Target, a DUF1877 family protein from Streptomyces: MSAEFTMRRISPVVYDRMMRGEPPFPYRYVAESGQVAKRWEITAVILAHGNQADPGPAVAIVGGRRIPGEPDDHGGTRAFSAAEVVTVAQALEAFSEDEFQRRFERLDFTGVLGAESDGRPGHGIDIYLDCLHHLRAFYGAAGRAGNAMMLWLA
Starting binder, a 67-residue minibinder: SYEEARDRLLADGEYTLGDWRIRYDPKKDEYELRNEKTGRTIIYDAKEVGISRAIFILFMDYYADNP

Structure prediction before any mutation:
């Protein structure tokens, strides 16, 4: 079982066909190959806030619509429409890096992959900020290109 | 929140988010994610899927149903 989070840009045409349950388009026909965001679990805890109905920018990792006919284990493969990608990209851009640092310093990460036994992250903040910057760059590029998105745990 | 789910799972062995329920079975060392409305059930070996991963999968299932 991989600990990696995968994102892949797809065209709106591929998105629409997929969401209608049309089977014929393997992943390799998408506009841009997926990005693998390492250390996503600690980053996701930092991006999430205490509101279960609104995860804030953590939606970039844990959000998305279920794709008809796809396996649903491990959260399944999920998708954002092109419009939703723009919204997620905006949420990622709006998230304060000062707030990111504050959460990194104050939160208890016990039980999160990559945390030490005392609940502290296993790396310095720059490692996890790089994950935020990677998410911003990928969602931003997809949004500017009018792409939809697929996301899953690999 | 993630912290609430973790605290409940550690203390009570279960947590509910919308129609989805996560339970930890210490005899089998497994996390069970069940949609209580549909009965859809998915089981994860805790040796392969840790507590944080299981909680995030719960959130993914919740948001997939409530976009």
């Amino acid at each position: 079982m991989s600990a990696e989070f995968t994102m892949r840009r797809i065209s709106p045409v591929v998105y629409d066909r997929m969401m209608r349950g049309e089977p014929p388009f393997p992943y390799r026909y998408v506009a841009e190959s997926g990005q693998v965001a390492k250390r996503w679990e600690i980053t996701a805890v930092i991006l999430a806030h205490g509101n279960q109905a609104d995860p804030g920018p953590a939606v970039a990792i844990v959000g998305g619509r279920r794709i008809p006919g796809e396996p649903d284990d491990h959260g399944g493969t999920r998708a954002f429409s092109a419009a939703e990608v723009v919204t997620v990209a905006q949420a990622l851009e709006a998230f304060s890096e000062d707030e990111f640092q504050r959460r990194f310093e104050r939160l208890d990460f016990t039980g999160v992959l990559g945390a030490e036994s005392d609940g502290r992250p296993g790396h310095g903040i720059d490692i996890y900020l790089d994950c935020l910057h990677h998410l911003r760059a990928f969602y931003g590029a997809a949004g500017r290109a009018g792409n939809a998105m697929m996301l899953w745990l690999a | 929140s993630y912290e609430e789910a973790r605290d409940r799972l550690l203390a009570d062995g279960e947590y509910t988010l919308g129609d989805w329920r996560i339970r930890y079975d210490p005899k089998k060392d497994e996390y069970e994610l069940r949609n209580e409305k549909t009965g859809r059930t998915i089981i994860y070996d805790a040796k392969e899927v840790g507590i944080s991963r299981a909680i995030f999968i719960l959130f993914m299932d919740y948001y997939a149903d409530n976009p």

The target's site combined a nonpolar patch (W40, A44, V45, V62) with a loop at 49-55, an acidic stretch at D72 and D73, basic R65 and R66, and a rim from D108 to L113. The binder covered it mainly with helix 2 (I51 to D65), helped by helix 1 and strand 4. Structures and binding outcomes alike were computed from models, not measured, so every effect below is a prediction. Each variant was compared with the current lead, the best design so far.

## Variant 1: F56Q

F56, midway along the binder's helix 2, packed on the target's W40, A44, V45 and V62. The substitution put a polar amide there.

Regarding the target, the F56Q variant was predicted to be a worse binder than the current lead, which stayed in place. Q56 had no reliably modelled position, so its contacts are unknown. A polar side chain probably suited this nonpolar patch poorly.

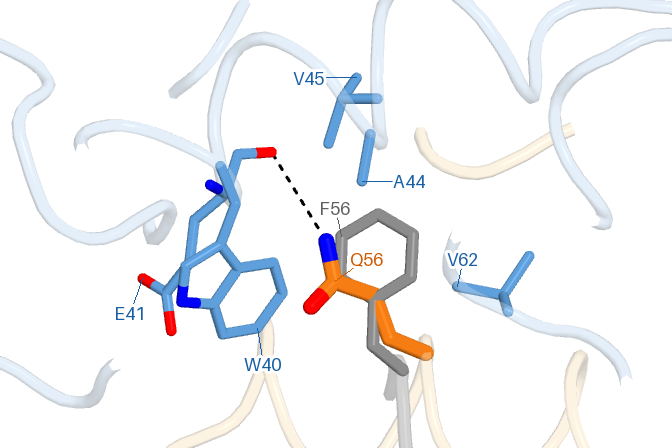
F56Q beside target residues W40, A44, V45 and V62, with the old side chain gray, the new one orange and the target blue. In every panel, a dashed line is a polar contact in that particular model; the text follows the consensus of the predictions, so the two can differ.

## Variant 2: S1M

S1, the binder's first residue, sat at the edge of the target's 49-55 loop, with only marginal contact with G50 and Q52.

The S1M variant was predicted to bind much more strongly, and became the current lead. M1 packed on N51, Q52 and P55 and formed a backbone-to-backbone hydrogen bond with G50, while the binder's F59 now reached V62. The longer, nonpolar side chain likely supplied contact that serine could not.

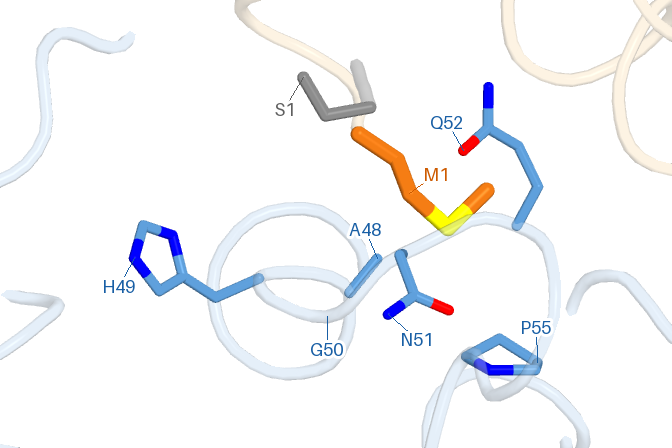
S1M at the target loop, near G50, N51, Q52 and P55.

## Variant 3: R40E

R40, on the binder's strand 4, formed a salt bridge with the target's D72. The substitution reversed its charge.

Put simply, R40E was predicted to make this binder stick to the target far less tightly, so it was dropped. E40 held no steady contact. Nearby, Y44 lost H74 and I42 lost D73, despite new packing by R53, I57 and Y63. Repulsion between E40 and acidic D72 is the likely reason.

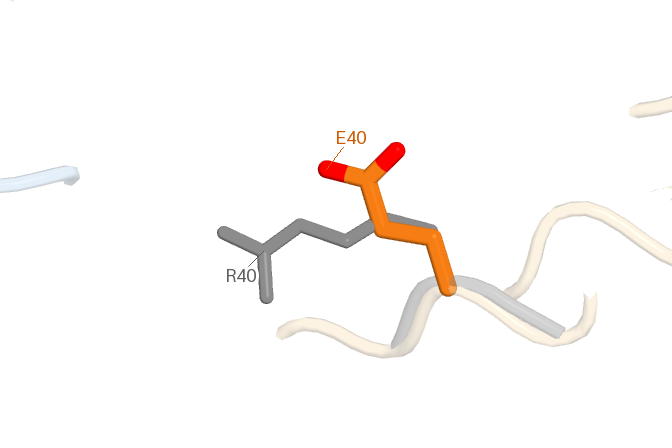
R40E, with the old binder laid onto the new pose; no target residue is close enough to be drawn.

## Variant 4: R6L

R6, on helix 1, paired with the target's D108, and its side chain also hydrogen-bonded to the backbone of D108 and T110.

Following R6L, predicted binding to the target was greatly reduced, and the lead was kept. L6 only skirted T110. Side-chain hydrogen bonds from Y2, E3 and S52 to the target's backbone also disappeared, though E3 gained one to H49. Leucine can neither pair with D108 nor hydrogen-bond through its side chain, which probably explains much of the loss.

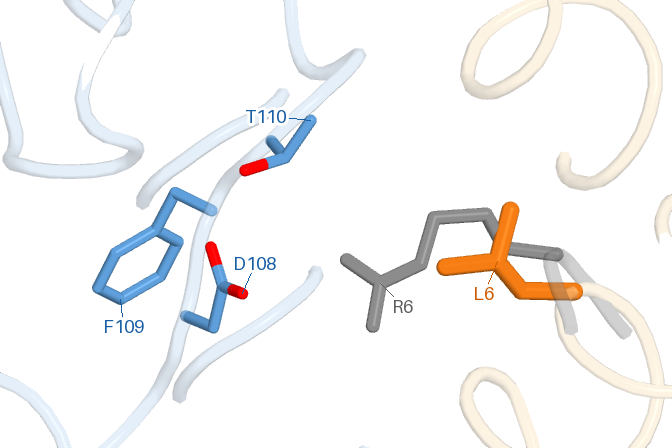
R6L near target residues D108, F109 and T110.

## Variant 5: R40I

This substitution returned to R40 and its salt bridge with the target's D72, now with an uncharged, nonpolar replacement.

For binding to the target, R40I was predicted to be harmful, though less so than R40E, and it was not carried forward. I40 scarcely met D72, while D61 gained a hydrogen bond from its own backbone to R66. A greasy side chain beside an acidic residue was probably a poor match.

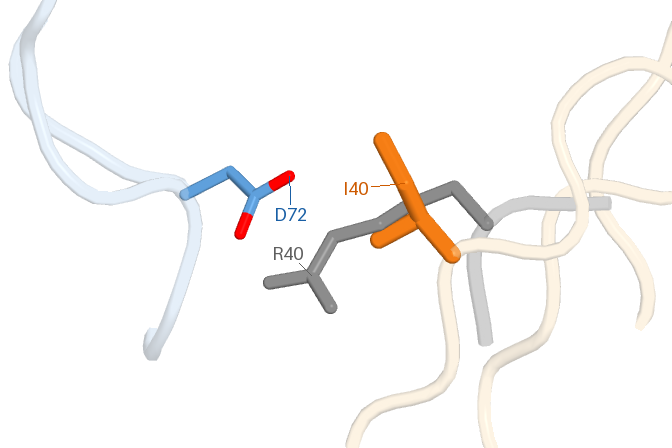
R40I beside the target's D72.

## Variant 6: I42L + F56V

I42, on strand 4, packed on the target's D72 and D73. F56 filled the patch formed by W40, A44, V45 and V62. Both were replaced at once.

I42L + F56V was predicted to render the binder less sticky toward the target, leaving the lead unchanged. L42 kept only D73 and V56 only W40, and F59 lost V62. Valine is smaller than phenylalanine and probably covered less of the patch, but the two effects cannot be separated.

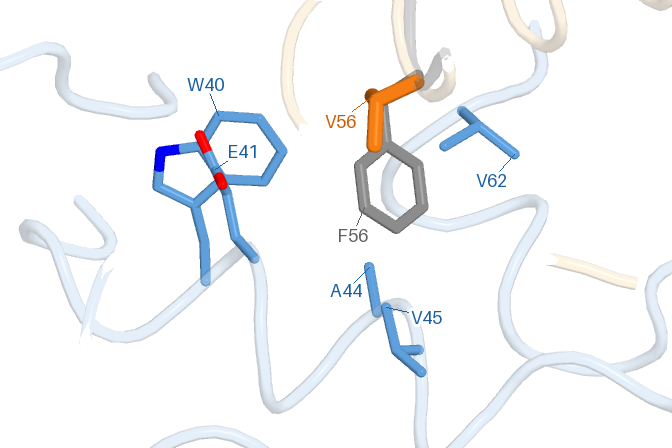
F56V, one of the paired substitutions, near target residues W40, A44, V45 and V62.

## Variant 7: D61L + Y63F

Both residues sat late in helix 2. D61 formed a salt bridge with the target's R66; Y63 packed on P55 and V62 and hydrogen-bonded through its side chain to the backbone of Q52.

Regarding the target, the D61L + Y63F variant was predicted to be a better binder than the current lead, and replaced it. L61 packed on G75, and F63 kept P55 and V62 while adding G63. R40 now paired with D73, and A64 formed a backbone-to-backbone hydrogen bond with R66. Polar contacts by Y2 and R6 were lost, as was I42's packing on D73. Added nonpolar contact may have outweighed this, but the pair shares the credit.

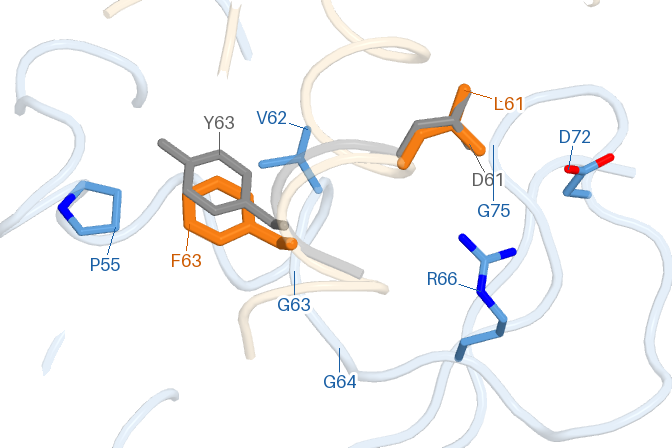
D61L and Y63F among target residues P55, V62, G63, R66 and G75.

## Variant 8: M1W

In the new lead, the binder's M1 packed on the target's N51 and shared backbone-to-backbone hydrogen bonds with A48 and G50.

The M1W variant was predicted to bind less strongly, so methionine stayed. W1 packed on A48, N51, P55 and V62, with a backbone-to-backbone hydrogen bond to N51 and a side-chain one to the backbone of D54. Its own contacts therefore do not explain the loss. F59 and F63 gave up packing on V62 and G63, perhaps displaced by the bulky ring.

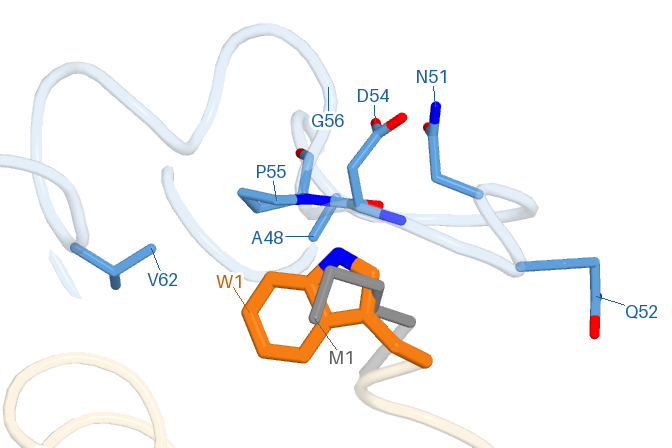
M1W near target residues A48, N51, D54, P55 and V62.

## Variant 9: S52A

S52, near the start of helix 2, hydrogen-bonded to the target's E41 and packed on V112.

Put simply, S52A was predicted to make this binder stick to the target more tightly, and it became the current lead. A52 gave up the hydrogen bond but kept V112. Nearby, I51 gained a backbone-to-backbone hydrogen bond with G111, and I57 reached L153. A small nonpolar side chain probably suited the place beside V112.

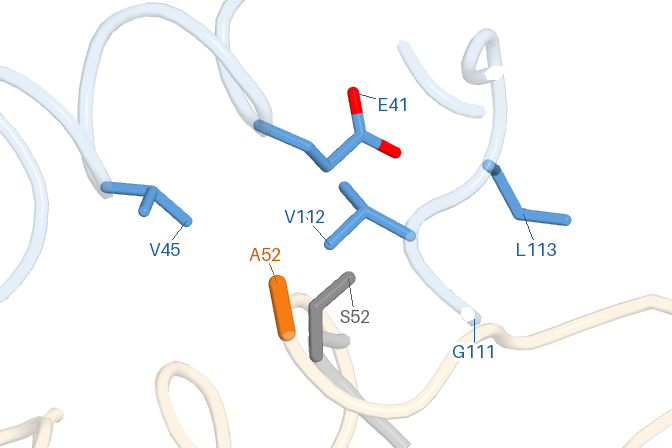
S52A near target residues E41, G111 and V112.

## Variant 10: E48R

E48 lay in the loop before helix 2, at the margin of the interface, barely meeting the target's own M1 and L113.

Following E48R, predicted binding to the target was essentially unaltered, and the lead was kept. R48 retained only marginal contact with L113. With so little contact before or after, even a charge reversal probably had little to act on.

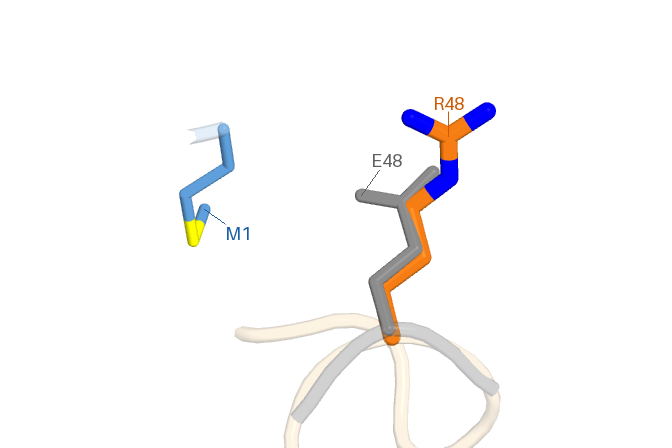
E48R near the target's M1.

## Variant 11: F56Y

F56 still packed on the target's W40, A44, V45 and V62. Tyrosine kept the aromatic ring and added a hydroxyl.

For binding to the target, F56Y was predicted to be very harmful, and it was not adopted. Y56 kept all four packing contacts and gained a side-chain hydrogen bond to V45's backbone. Elsewhere, the binder's M1 lost its backbone bond with N51 and E3 lost H49, while Y2 gained T110 and V112. The contacts do not account for so large a drop; a polar hydroxyl in a nonpolar patch is one possible cost.

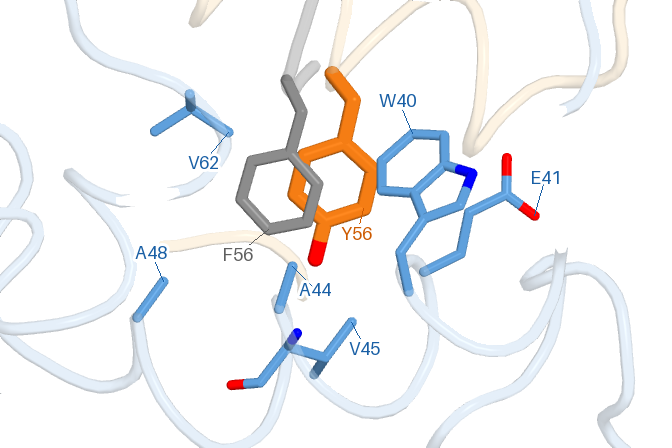
F56Y among target residues W40, A44, V45 and V62.

## Variant 12: R53V

R53, on helix 2, packed on the target's A3, W40 and E41 and formed a salt bridge with E41.

R53V was predicted to render the binder far less sticky toward the target, so arginine stayed. V53 could not be placed reliably, leaving its contacts unknown. Valine has no charge to pair with E41, a likely part of the loss.

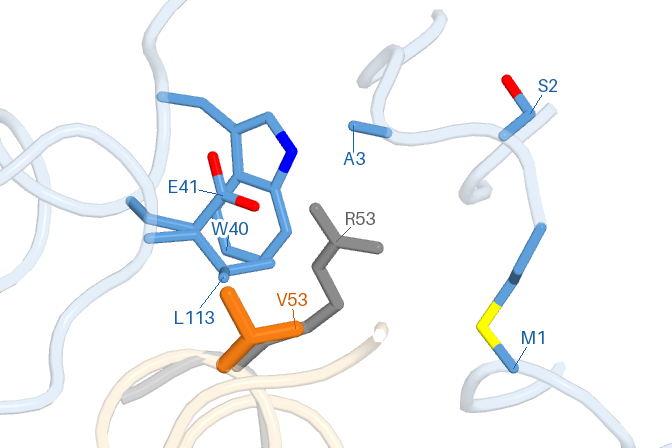
R53V laid onto the earlier design's pose, near target residues A3, W40 and E41.

## Variant 13: M1V

The binder's M1 now packed on the target's A53 and D54 and shared a backbone-to-backbone hydrogen bond with N51.

Regarding the target, the M1V variant was predicted to be a worse binder than the current lead, which remained. V1 kept the backbone bond and packed on D54 and P55. However, F63 lost V62 and G63, and A64 lost its backbone bond with G64. The shorter side chain probably anchored this end less well.

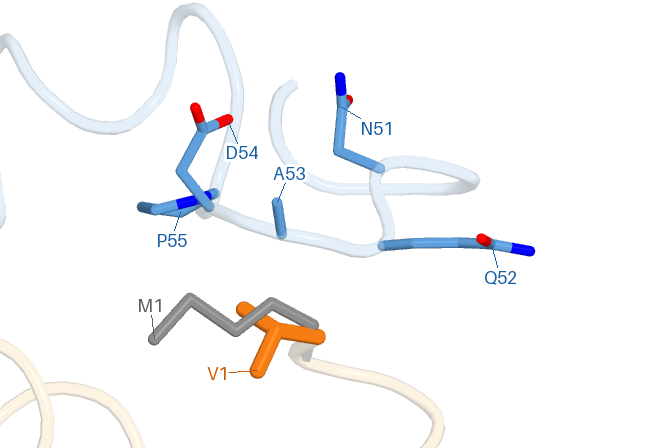
M1V near target residues N51, A53, D54 and P55.

## Variant 14: F59Y + D65E

On helix 2, F59 packed on the target's V62 and D65 formed a salt bridge with R66.

The F59Y + D65E variant was predicted to bind less strongly, and neither substitution was kept. Y59 only grazed V62, and E65 had no steady contact. I51 and I57 also lost G111 and L153. E65 kept the negative charge, so its size may have mattered, but the two effects remain entangled.

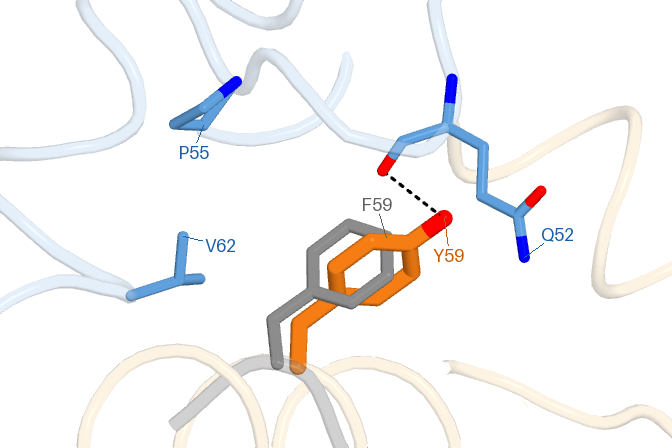
F59Y, one of the paired substitutions, near target residues P55 and V62.

## Variant 15: I57L + M60F

I57 packed on the target's H74 and L153. M60, one helical turn later, packed on W40, I61, V62, G75, R78 and L153.

Put simply, I57L + M60F was predicted to make this binder stick to the target far less tightly, and the lead stood. L57 kept only H74; F60 met D72, G75 and R78. R53 also lost its salt bridge with E41, despite new contacts by R6, I42 and Y44. Lost nonpolar contact is a plausible reason, though neither substitution can be blamed alone.

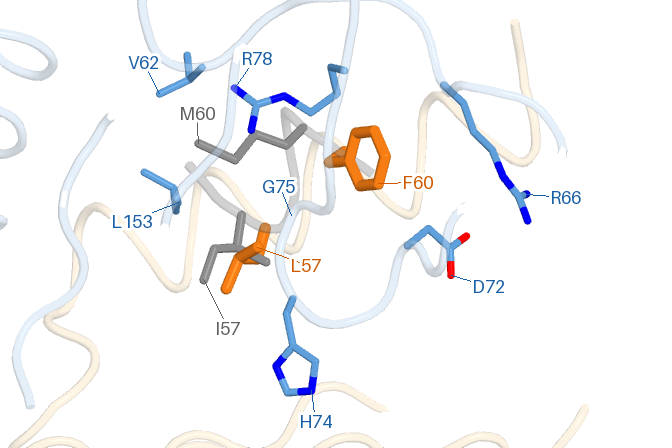
I57L and M60F among target residues V62, H74, G75, R78 and L153.

## Variant 16: P67W

P67, the binder's last residue, packed on the target's R65.

Following P67W, predicted binding to the target was practically unaltered, so proline was retained. W67 packed on V59, G63, G64, R65 and F80 and hydrogen-bonded to E84. A64 lost its backbone bond with G64, while F59 gained P55. The contacts do not show why so much added surface brought no benefit.

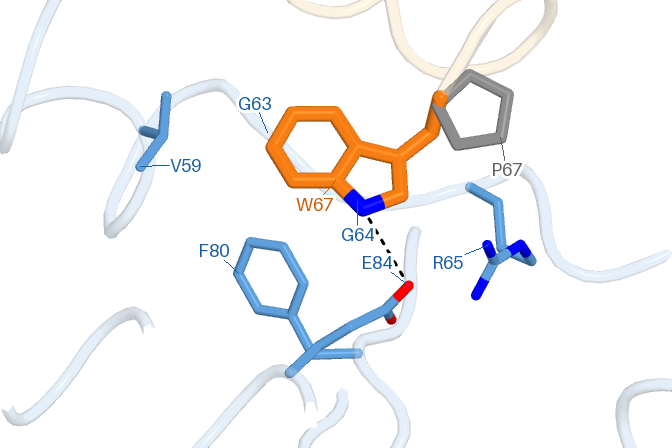
P67W near target residues V59, R65, F80 and E84.

## Variant 17: L61E

L61, gained earlier alongside F63, packed on the target's D72 and G75.

For binding to the target, L61E was predicted to be harmful, and leucine stayed. E61 formed a salt bridge with R66 and still packed on G75, and R40 made more of D72. Y44 lost H74's backbone and F63 lost G63. A negative charge near acidic D72 may have offset the new pairing.

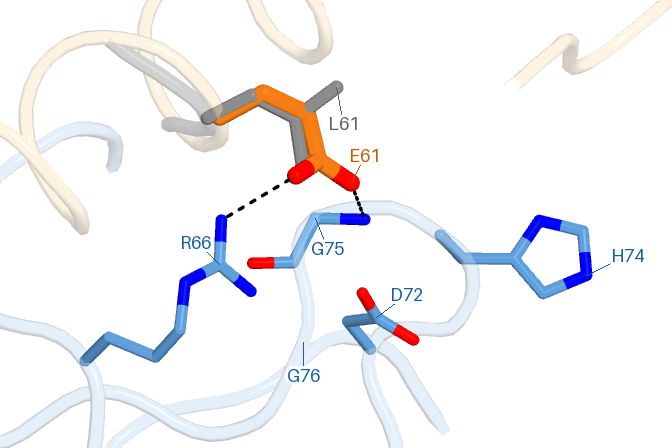
L61E near target residues R66, D72 and G75.

## Variant 18: D65W

D65, near the end of helix 2, formed a salt bridge with the target's R66.

D65W was predicted to render the binder far less sticky toward the target, and was dropped. W65 packed on R66 without a charge to pair with it, a likely cost. Farther away, the binder's M1 lost N51 and D54 and E3 lost its hydrogen bond to H49, while Y2 gained T110 and V112.

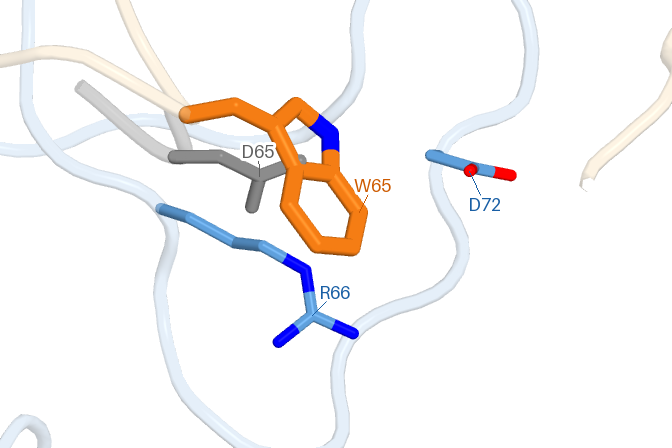
D65W near target residues R66 and D72.

## Variant 19: R40S

R40 still formed its salt bridge with the target's D72. Serine offered a small, polar, uncharged alternative.

Regarding the target, the R40S variant was predicted to be about as good a binder as the current lead, which was retained. S40 barely met D72, but the binder's W20 now packed on it. Losing the salt bridge was therefore not costly in itself; a small polar residue was probably compatible with D72.

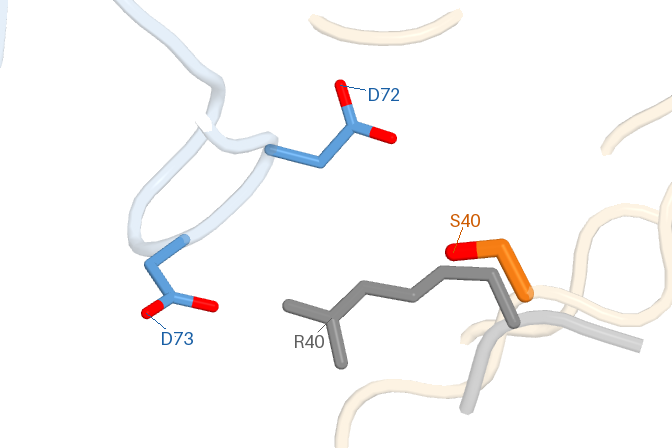
R40S near target residues D72 and D73.

## The final design

The best design was the lead set by S52A, carrying S1M + S52A + D61L + Y63F. It was predicted to bind far better than the start.

Final binder: MYEEARDRLLADGEYTLGDWRIRYDPKKDEYELRNEKTGRTIIYDAKEVGIARAIFILFMLYFADNP

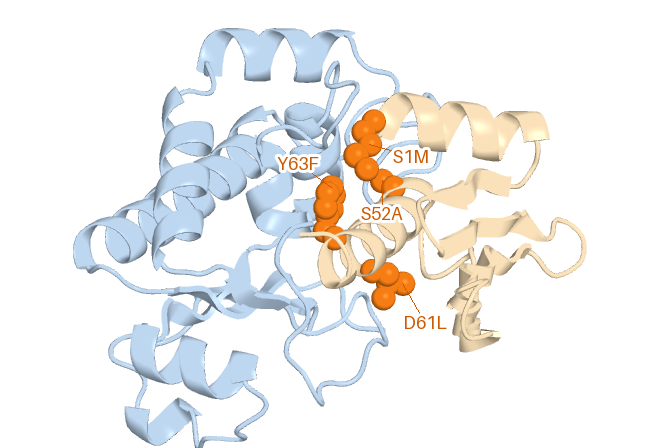
The whole final complex, with the target pale blue, the binder pale orange and the changed side chains as orange spheres.

## What this target wants from a binder

The predictions favor a nonpolar core on helix 2. Position 56 wants phenylalanine against W40, A44, V45 and V62: glutamine and tyrosine both fared worse, as did valine in a paired variant. I57 and M60 are best left together, since their joint replacement was costly. Alanine is favored at 52, and leucine over glutamate at 61. Phenylalanine at 63 came in with L61, so its own share is unknown.

At position 1, methionine is favored over serine, valine and tryptophan, which points to a long nonpolar side chain rather than maximum bulk.

Charge matters around this core. The predictions favor arginine at 6 near D108, arginine at 53 near E41, and aspartate at 65 near R66, although glutamate at 65 was tried only alongside F59Y. Position 40, facing D72, accepts arginine or serine; glutamate is the choice to avoid most, then isoleucine. Positions 48 and 67 offer little leverage on the evidence of one substitution each.

More contacts did not reliably mean better predicted binding, as M1W, F56Y and P67W showed.